Scientist: The target is a CENP-V/GFA domain-containing protein from Rhodobacterales, possibly just one domain of it. Its sequence: MFSTSQHSDAPPLTGRCYCSHTRLSASRKPDVVSYCHCNSCRRLSGAPVAAFAAFAETTLTITPAPTRANTVTEGVTRWFCPSCGAAVAAAYDYLPDQIYVPVGLWDQVESLEPTTHSHANYALSWLHQKDDMPRHTGSARTTLLGDD

The starting design is a 74-residue minibinder: GQLTPQEQQNLEDIEDIMANIQIMIERTGKTKPFTKERVAAIIRDQGYETDWLSDDMLEDMADFFNFYRRLLNR

Here is the predicted structure of the unmutated complex.
Amino acid sequence: MFSTSQHSDAPPLTGRCYCSHTRLSASRKPDVVSYCHCNSCRRLSGAPVAAFAAFAETTLTITPAPTRANTVTEGVTRWFCPSCGAAVAAAYDYLPDQIYVPVGLWDQVESLEPTTHSHANYALSWLHQKDDMPRHTGSARTTLLGDD
Amino acid sequence: GQLTPQEQQNLEDIEDIMANIQIMIERTGKTKPFTKERVAAIIRDQGYETDWLSDDMLEDMADFFNFYRRLLNR
């Protein structure tokens, strides 16, 4: 049962999949927003770079329950919309207590600017991003968990 | 003497990979035995390329994680 004191000044985040069957809401801002340049993210999305917002699991609601993909490897869970197939969420056991949602699903996408790059050494040479953000050559686990 | 930039990157990657997989084992508790193929798949899902990891290196990693998971399964 969620709190009944709902006159917070912070608006909730709202979002949806491509077809609007799967809807998302978050009661608080994400812990972190990051680009990921790894090959796996490119293959999952078909885009030259991925951008994900990490939410504390308890702040995120996805309705109706999304389809869990058959995992290729243990330790990663991925969810998709059963109607349109859009990637909705991912959970990584080495990044505990967080659910990763593609930034493009959120209605407030303009407010979800990434603050860091992970696996930046795999960035495509023709992808030109002008920013001064930290560029990690690895998974960026400590940054994503808020330990630095 | 000094490591090349690529060698230093490889060492940093190995350190992070090892830590990530140890956390994964700890969170899931009991896991099935690791093989070099399964280790390689896990590493790729963390976003790392595996082409530079030889079969012998992957086998050694699998042996270590099989020891580690058995230690935790008491």

Where does it sit?

Colleague: Mostly against target loops, around E74, Y94 and H119, and beside helical Y122 and R141. All structures and binding outcomes here are computed predictions, not measurements. Edited residues are the binder's, their partners the target's, and each round is compared with the parent, the best design so far.

Scientist: First, G to Y at position 47 and E to L at 49, both in a loop. G47 grazes C38, H119 and Y122; E49 packs on Y122 and hydrogen-bonds to it through its backbone. Should I worry?

Colleague: Yes, binding is predicted to worsen, with no reliable placement. Tyrosine may not fit where glycine did.

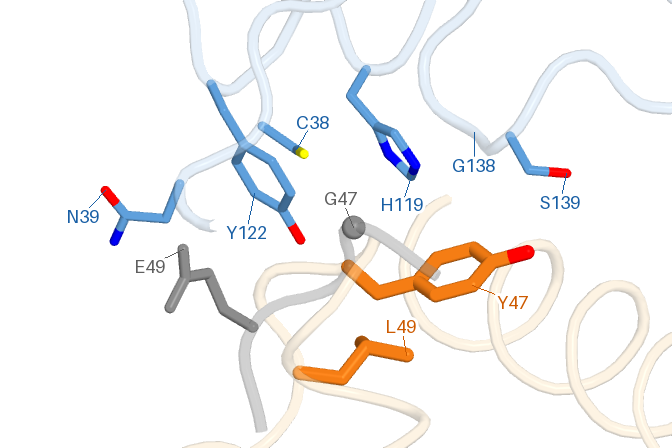
G47Y and E49L near target C38, H119 and Y122, overlaid on the parent's pose, with old side chains gray, new ones orange and target residues blue. The close-ups each come from a single predicted structure, whose polar contacts are dashed; the text follows the consensus of the predictions, so the two can differ.

Scientist: In helix 2, I to T at position 42 and Q to E at 46. I42 brushes T73 and E74; Q46 packs on Y94, its backbone bonding to H119. Better, worse or tie?

Colleague: A predicted tie, so the parent stays. T42 still brushes T73, and the similarly shaped E46 keeps both contacts.

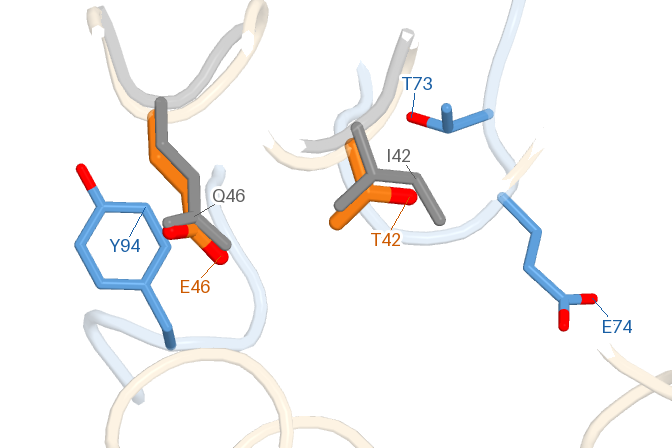
Q46E and I42T with target T73, E74 and Y94.

Scientist: R to W at position 27, in helix 1, and E to V at 49. R27 packs on P96 and salt-bridges D97; E49 rests on Y122. Does this compromise binding?

Colleague: In the model, yes, and the pose is uncertain. Losing either charged side chain could be responsible.

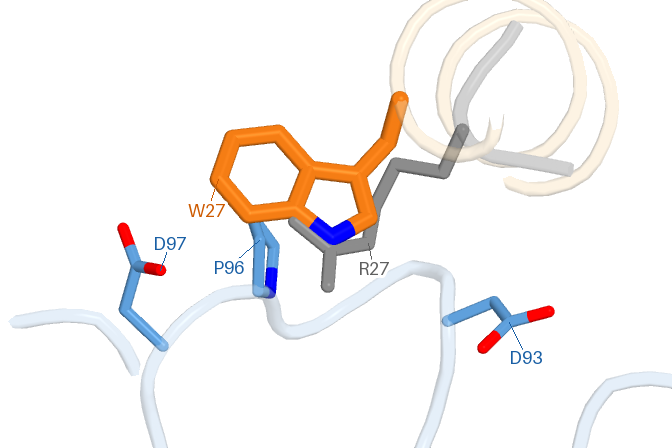
R27W with target D93, P96 and D97.

Scientist: T to Q at position 31, a loop residue without lasting contact, and E to K at 49, against Y122. Could that wreck binding?

Colleague: It is expected to weaken. Q31 stays clear; K49 keeps Y122 and adds N39. But binder D45 loses its R78 salt bridge, and binder Y48 loses G138 and S139. The charge reversal may shift the loop.

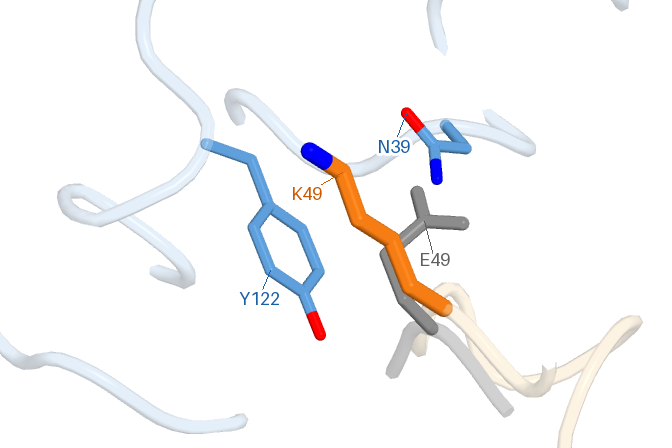
E49K with target N39 and Y122.

Scientist: A to F at position 19, in helix 1, and G to Q at 47. A19 skims R141, and G47 skims C38, H119 and Y122. Your verdict?

Colleague: Far worse, by prediction, with no dependable pose. Both edits add bulk close to the target, so crowding is plausible.

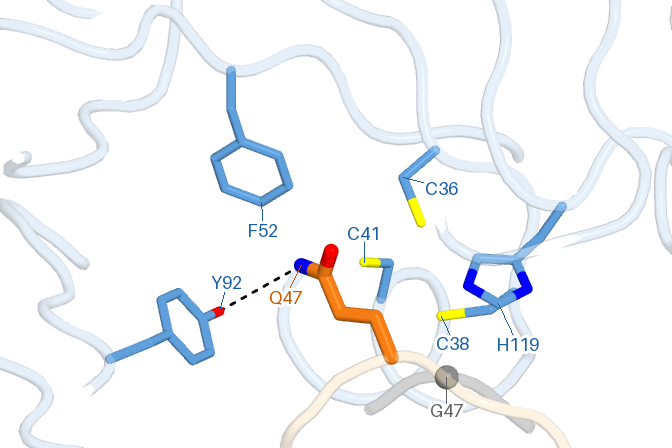
G47Q with target C38, Y92 and H119.

Scientist: R to L at position 27 and R to M at 38, in helix 2. These arginines salt-bridge D97 and E74 respectively. Does binding suffer?

Colleague: Severely, the prediction says, and docking is uncertain. Neutral side chains cannot supply the positive charge those acidic patches probably favor.

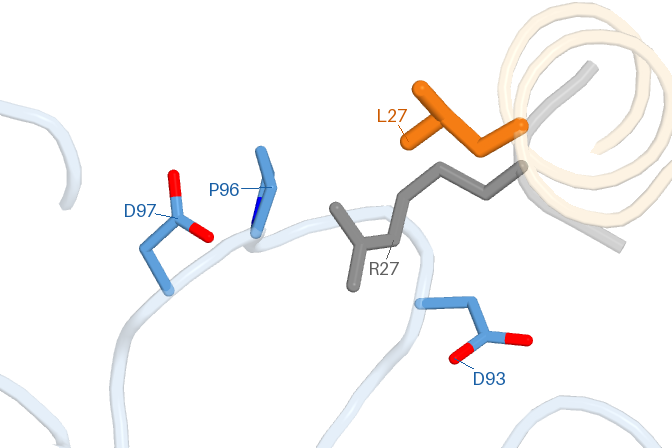
R27L near target P96 and D97, overlaid on the parent's pose.

Scientist: A to W at position 19, beside R141, and Y to H at 48. In its loop, Y48 packs on H119 and G138 and bonds to the S139 backbone. Cause for concern?

Colleague: Yes, predicted binding drops, and no clear pose emerges. Tryptophan may be too large, or histidine too small and polar.

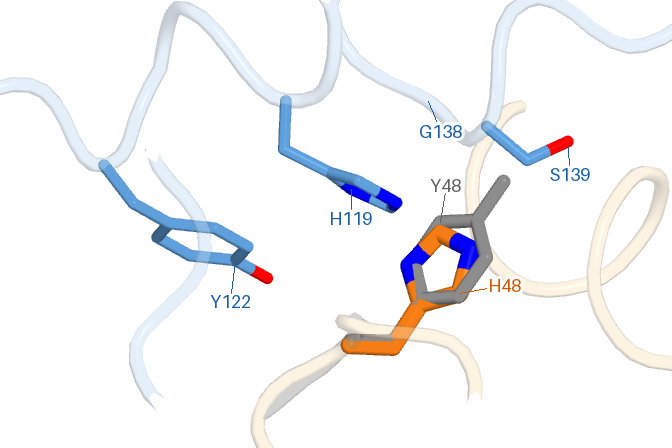
Y48H with target H119, Y122, G138 and S139.

Scientist: D to E at position 13, in helix 1, and Y to F at 48. D13 hardly reaches Y122 and T137; Y48 meets H119, G138 and S139. Which way does it go?

Colleague: Better in the model, making this the parent. E13 hydrogen-bonds to N121 and Y122 and packs on T137, probably thanks to its extra length. F48 keeps the packing without the S139 bond, suggesting the hydroxyl is dispensable.

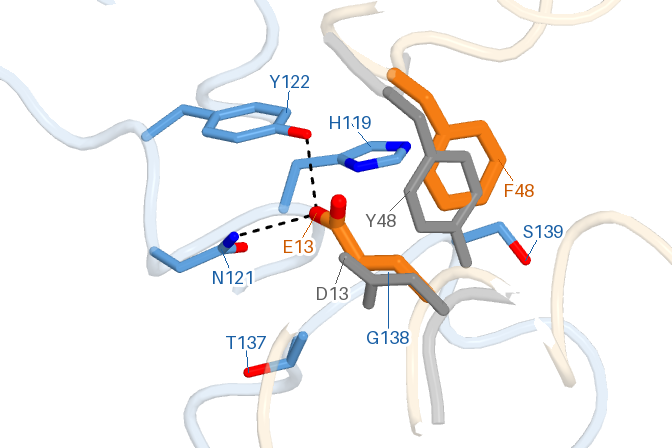
Y48F and D13E with target H119, N121, Y122 and T137.

Scientist: R to Q at position 44, in helix 2, and F to L at 48. The R44 backbone bonds to S40; F48 lies on H119 and G138. Does that hurt?

Colleague: Predicted binding falls sharply, with no trustworthy pose. Glutamine could keep a backbone bond, so I suspect the missing ring, though the lost charge may matter.

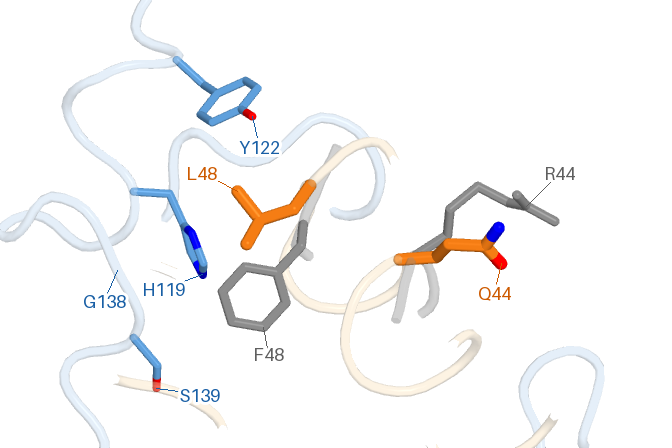
F48L and R44Q with target H119, G138 and S139.

Scientist: D to N at position 45 and Q to W at 46, in helix 2. D45 now packs only on T73; Q46 meets Y94 and H119. Should I be nervous?

Colleague: No, binding should improve, and both edits carry forward. N45 adds a hydrogen bond to the E74 backbone. W46 bonds to the G75 backbone and packs on G75 and Y94. Removing negative charge near E74 may help, as may the broad ring.

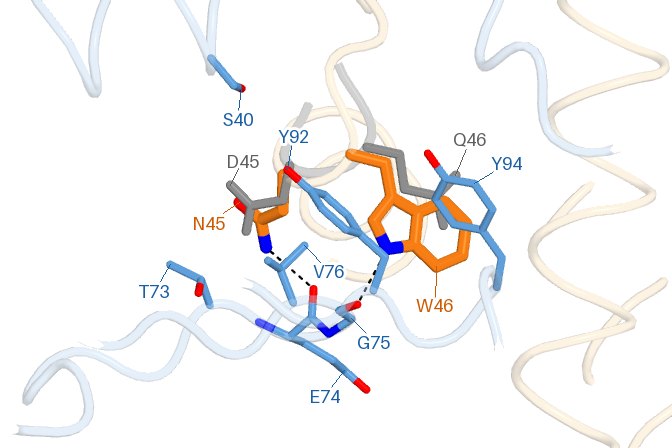
D45N and Q46W with target T73, E74, G75 and Y94.

Scientist: A to E at position 19, which grazes R141, and F to E at 67, a helix 3 residue with no regular target contact. How would you tag it?

Colleague: Much worse, as computed, without a settled pose. A charge replacing F67 might disrupt the binder's core, but this round cannot separate the edits.

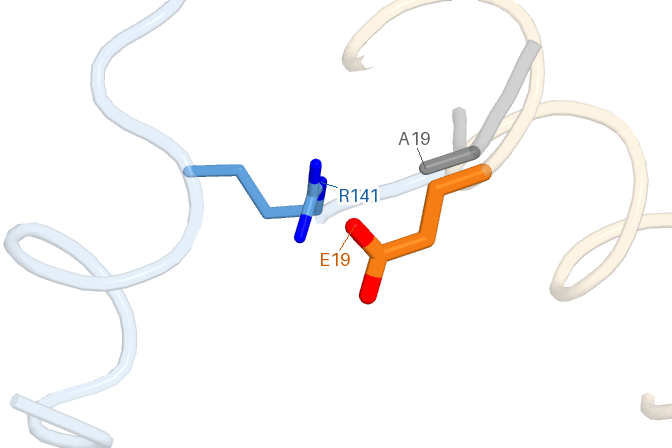
A19E near target R141, overlaid on the parent's pose.

Scientist: W to Q at position 46, which contacts G75 and Y94, and F to Y at 48, which contacts H119. Do these reversions set binding back?

Colleague: No, it is predicted to roughly match the parent, which stays. Q46 keeps Y94 and Y48 keeps H119. The earlier gains may therefore owe more to binder E13 and N45.

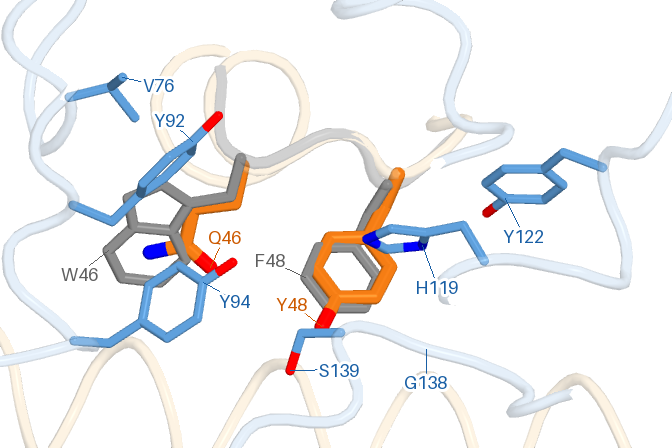
W46Q and F48Y with target Y94, H119 and S139.

Scientist: W to M at position 46, against G75 and Y94, and G to T at 47, which lightly touches C38 through S40, H119 and Y122. Is that risky?

Colleague: Yes, a large loss is predicted. M46 keeps only Y94. T47 packs on C38, S40 and H119 and bonds to H119, yet binder D16 loses its R141 salt bridge and binder E49 its Y122 bond. Filling glycine's space may displace the binder.

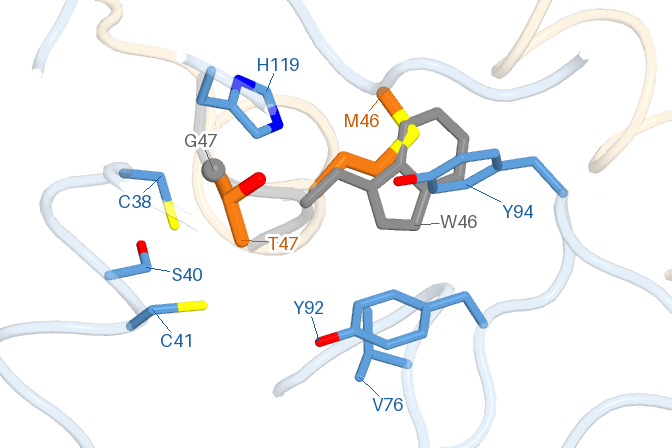
G47T and W46M with target C38, S40, Y94 and H119.

Scientist: In helix 1, N to Q at position 20 and I to D at 23. N20 bonds to S139 and R141; both pack on Y94, and I23 on R141 too. Better, worse or level?

Colleague: Far worse in the prediction, with placement unresolved. Aspartate probably suits that packing poorly, and glutamine may overshoot asparagine's hydrogen bonds.

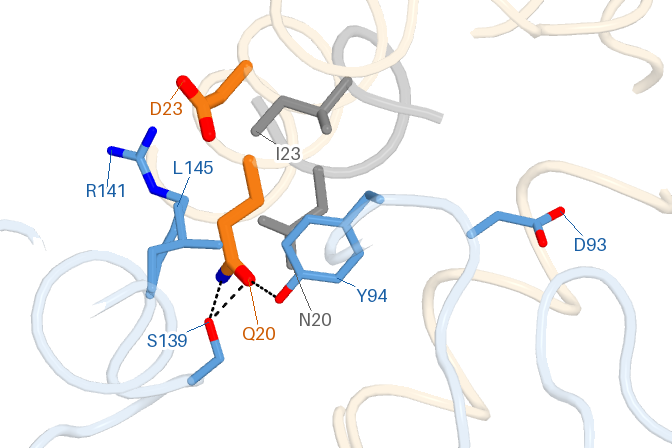
N20Q and I23D with target Y94, S139 and R141.

Scientist: A to E at position 19 again, beside R141, now with L to V at 72, in helix 3 and without sustained target contact. Is binding compromised?

Colleague: No, it is a predicted improvement and becomes the parent. E19 packs on R141 and salt-bridges it, while V72 stays clear. The charge pairing likely helps, which points to the position 67 edit as the earlier problem.

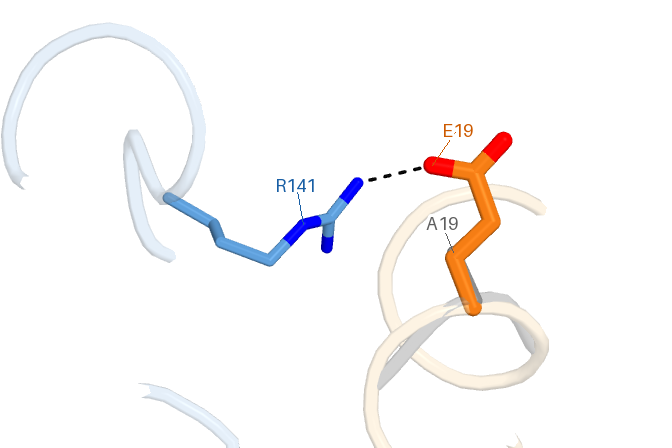
A19E with target R141.

Scientist: K to V at position 30, a loop residue salt-bridging E74, and D to E at 56, in helix 3 with no stable contact. Should that worry me?

Colleague: Yes, modelled binding is much weaker and the pose unreliable. Losing the salt bridge seems likelier to blame than the conservative edit.

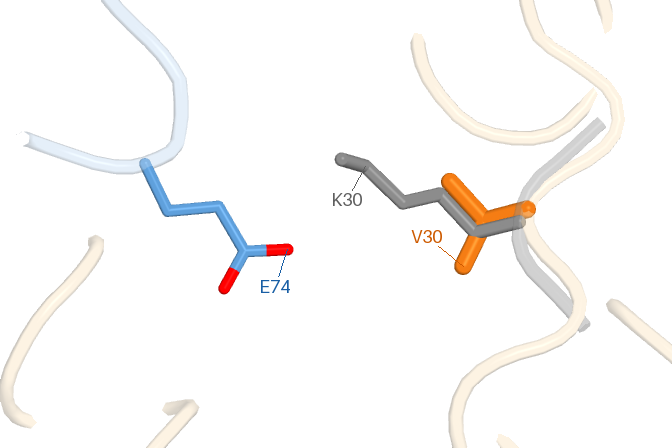
K30V near target E74, overlaid on the parent's pose.

Scientist: Which design is best overall?

Colleague: The current parent, carrying E13, E19, N45, W46, F48 and V72. It is predicted to bind far better than the start, with a confidently modelled interface: GQLTPQEQQNLEEIEDIMENIQIMIERTGKTKPFTKERVAAIIRNWGFETDWLSDDMLEDMADFFNFYRRLVNR

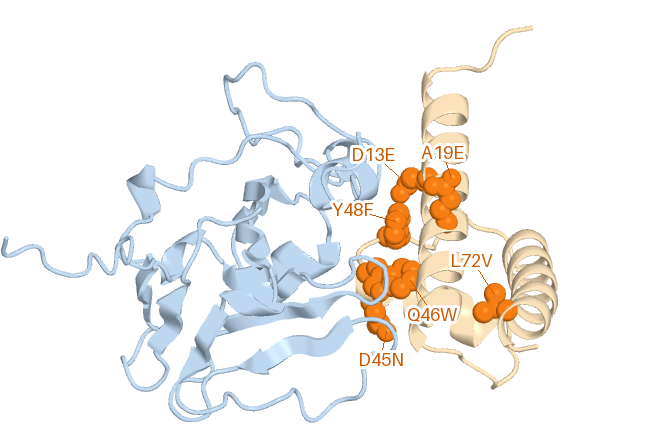
The final complex, target pale blue and binder pale orange, with side chains changed from the start as orange spheres.

Scientist: So what does this target want?

Colleague: The predictions favor matched charges around a packed center. On the binder, that means acidic D16 and E19 for target R141, basic K30 and R38 for target E74, and R27 beside target D93 and P96. Binder N20 and I23 cover target Y94, helped by tryptophan or glutamine at 46. Binder N45 bonds to the target's E74 backbone, E13 and E49 meet target Y122, and phenylalanine or tyrosine at 48 rests on target H119.

They disfavor replacing binder G47 or E49, stripping those basic residues, large aromatics at 19, and charges at 23 or 67. Since every edit came paired, each individual preference remains an inference.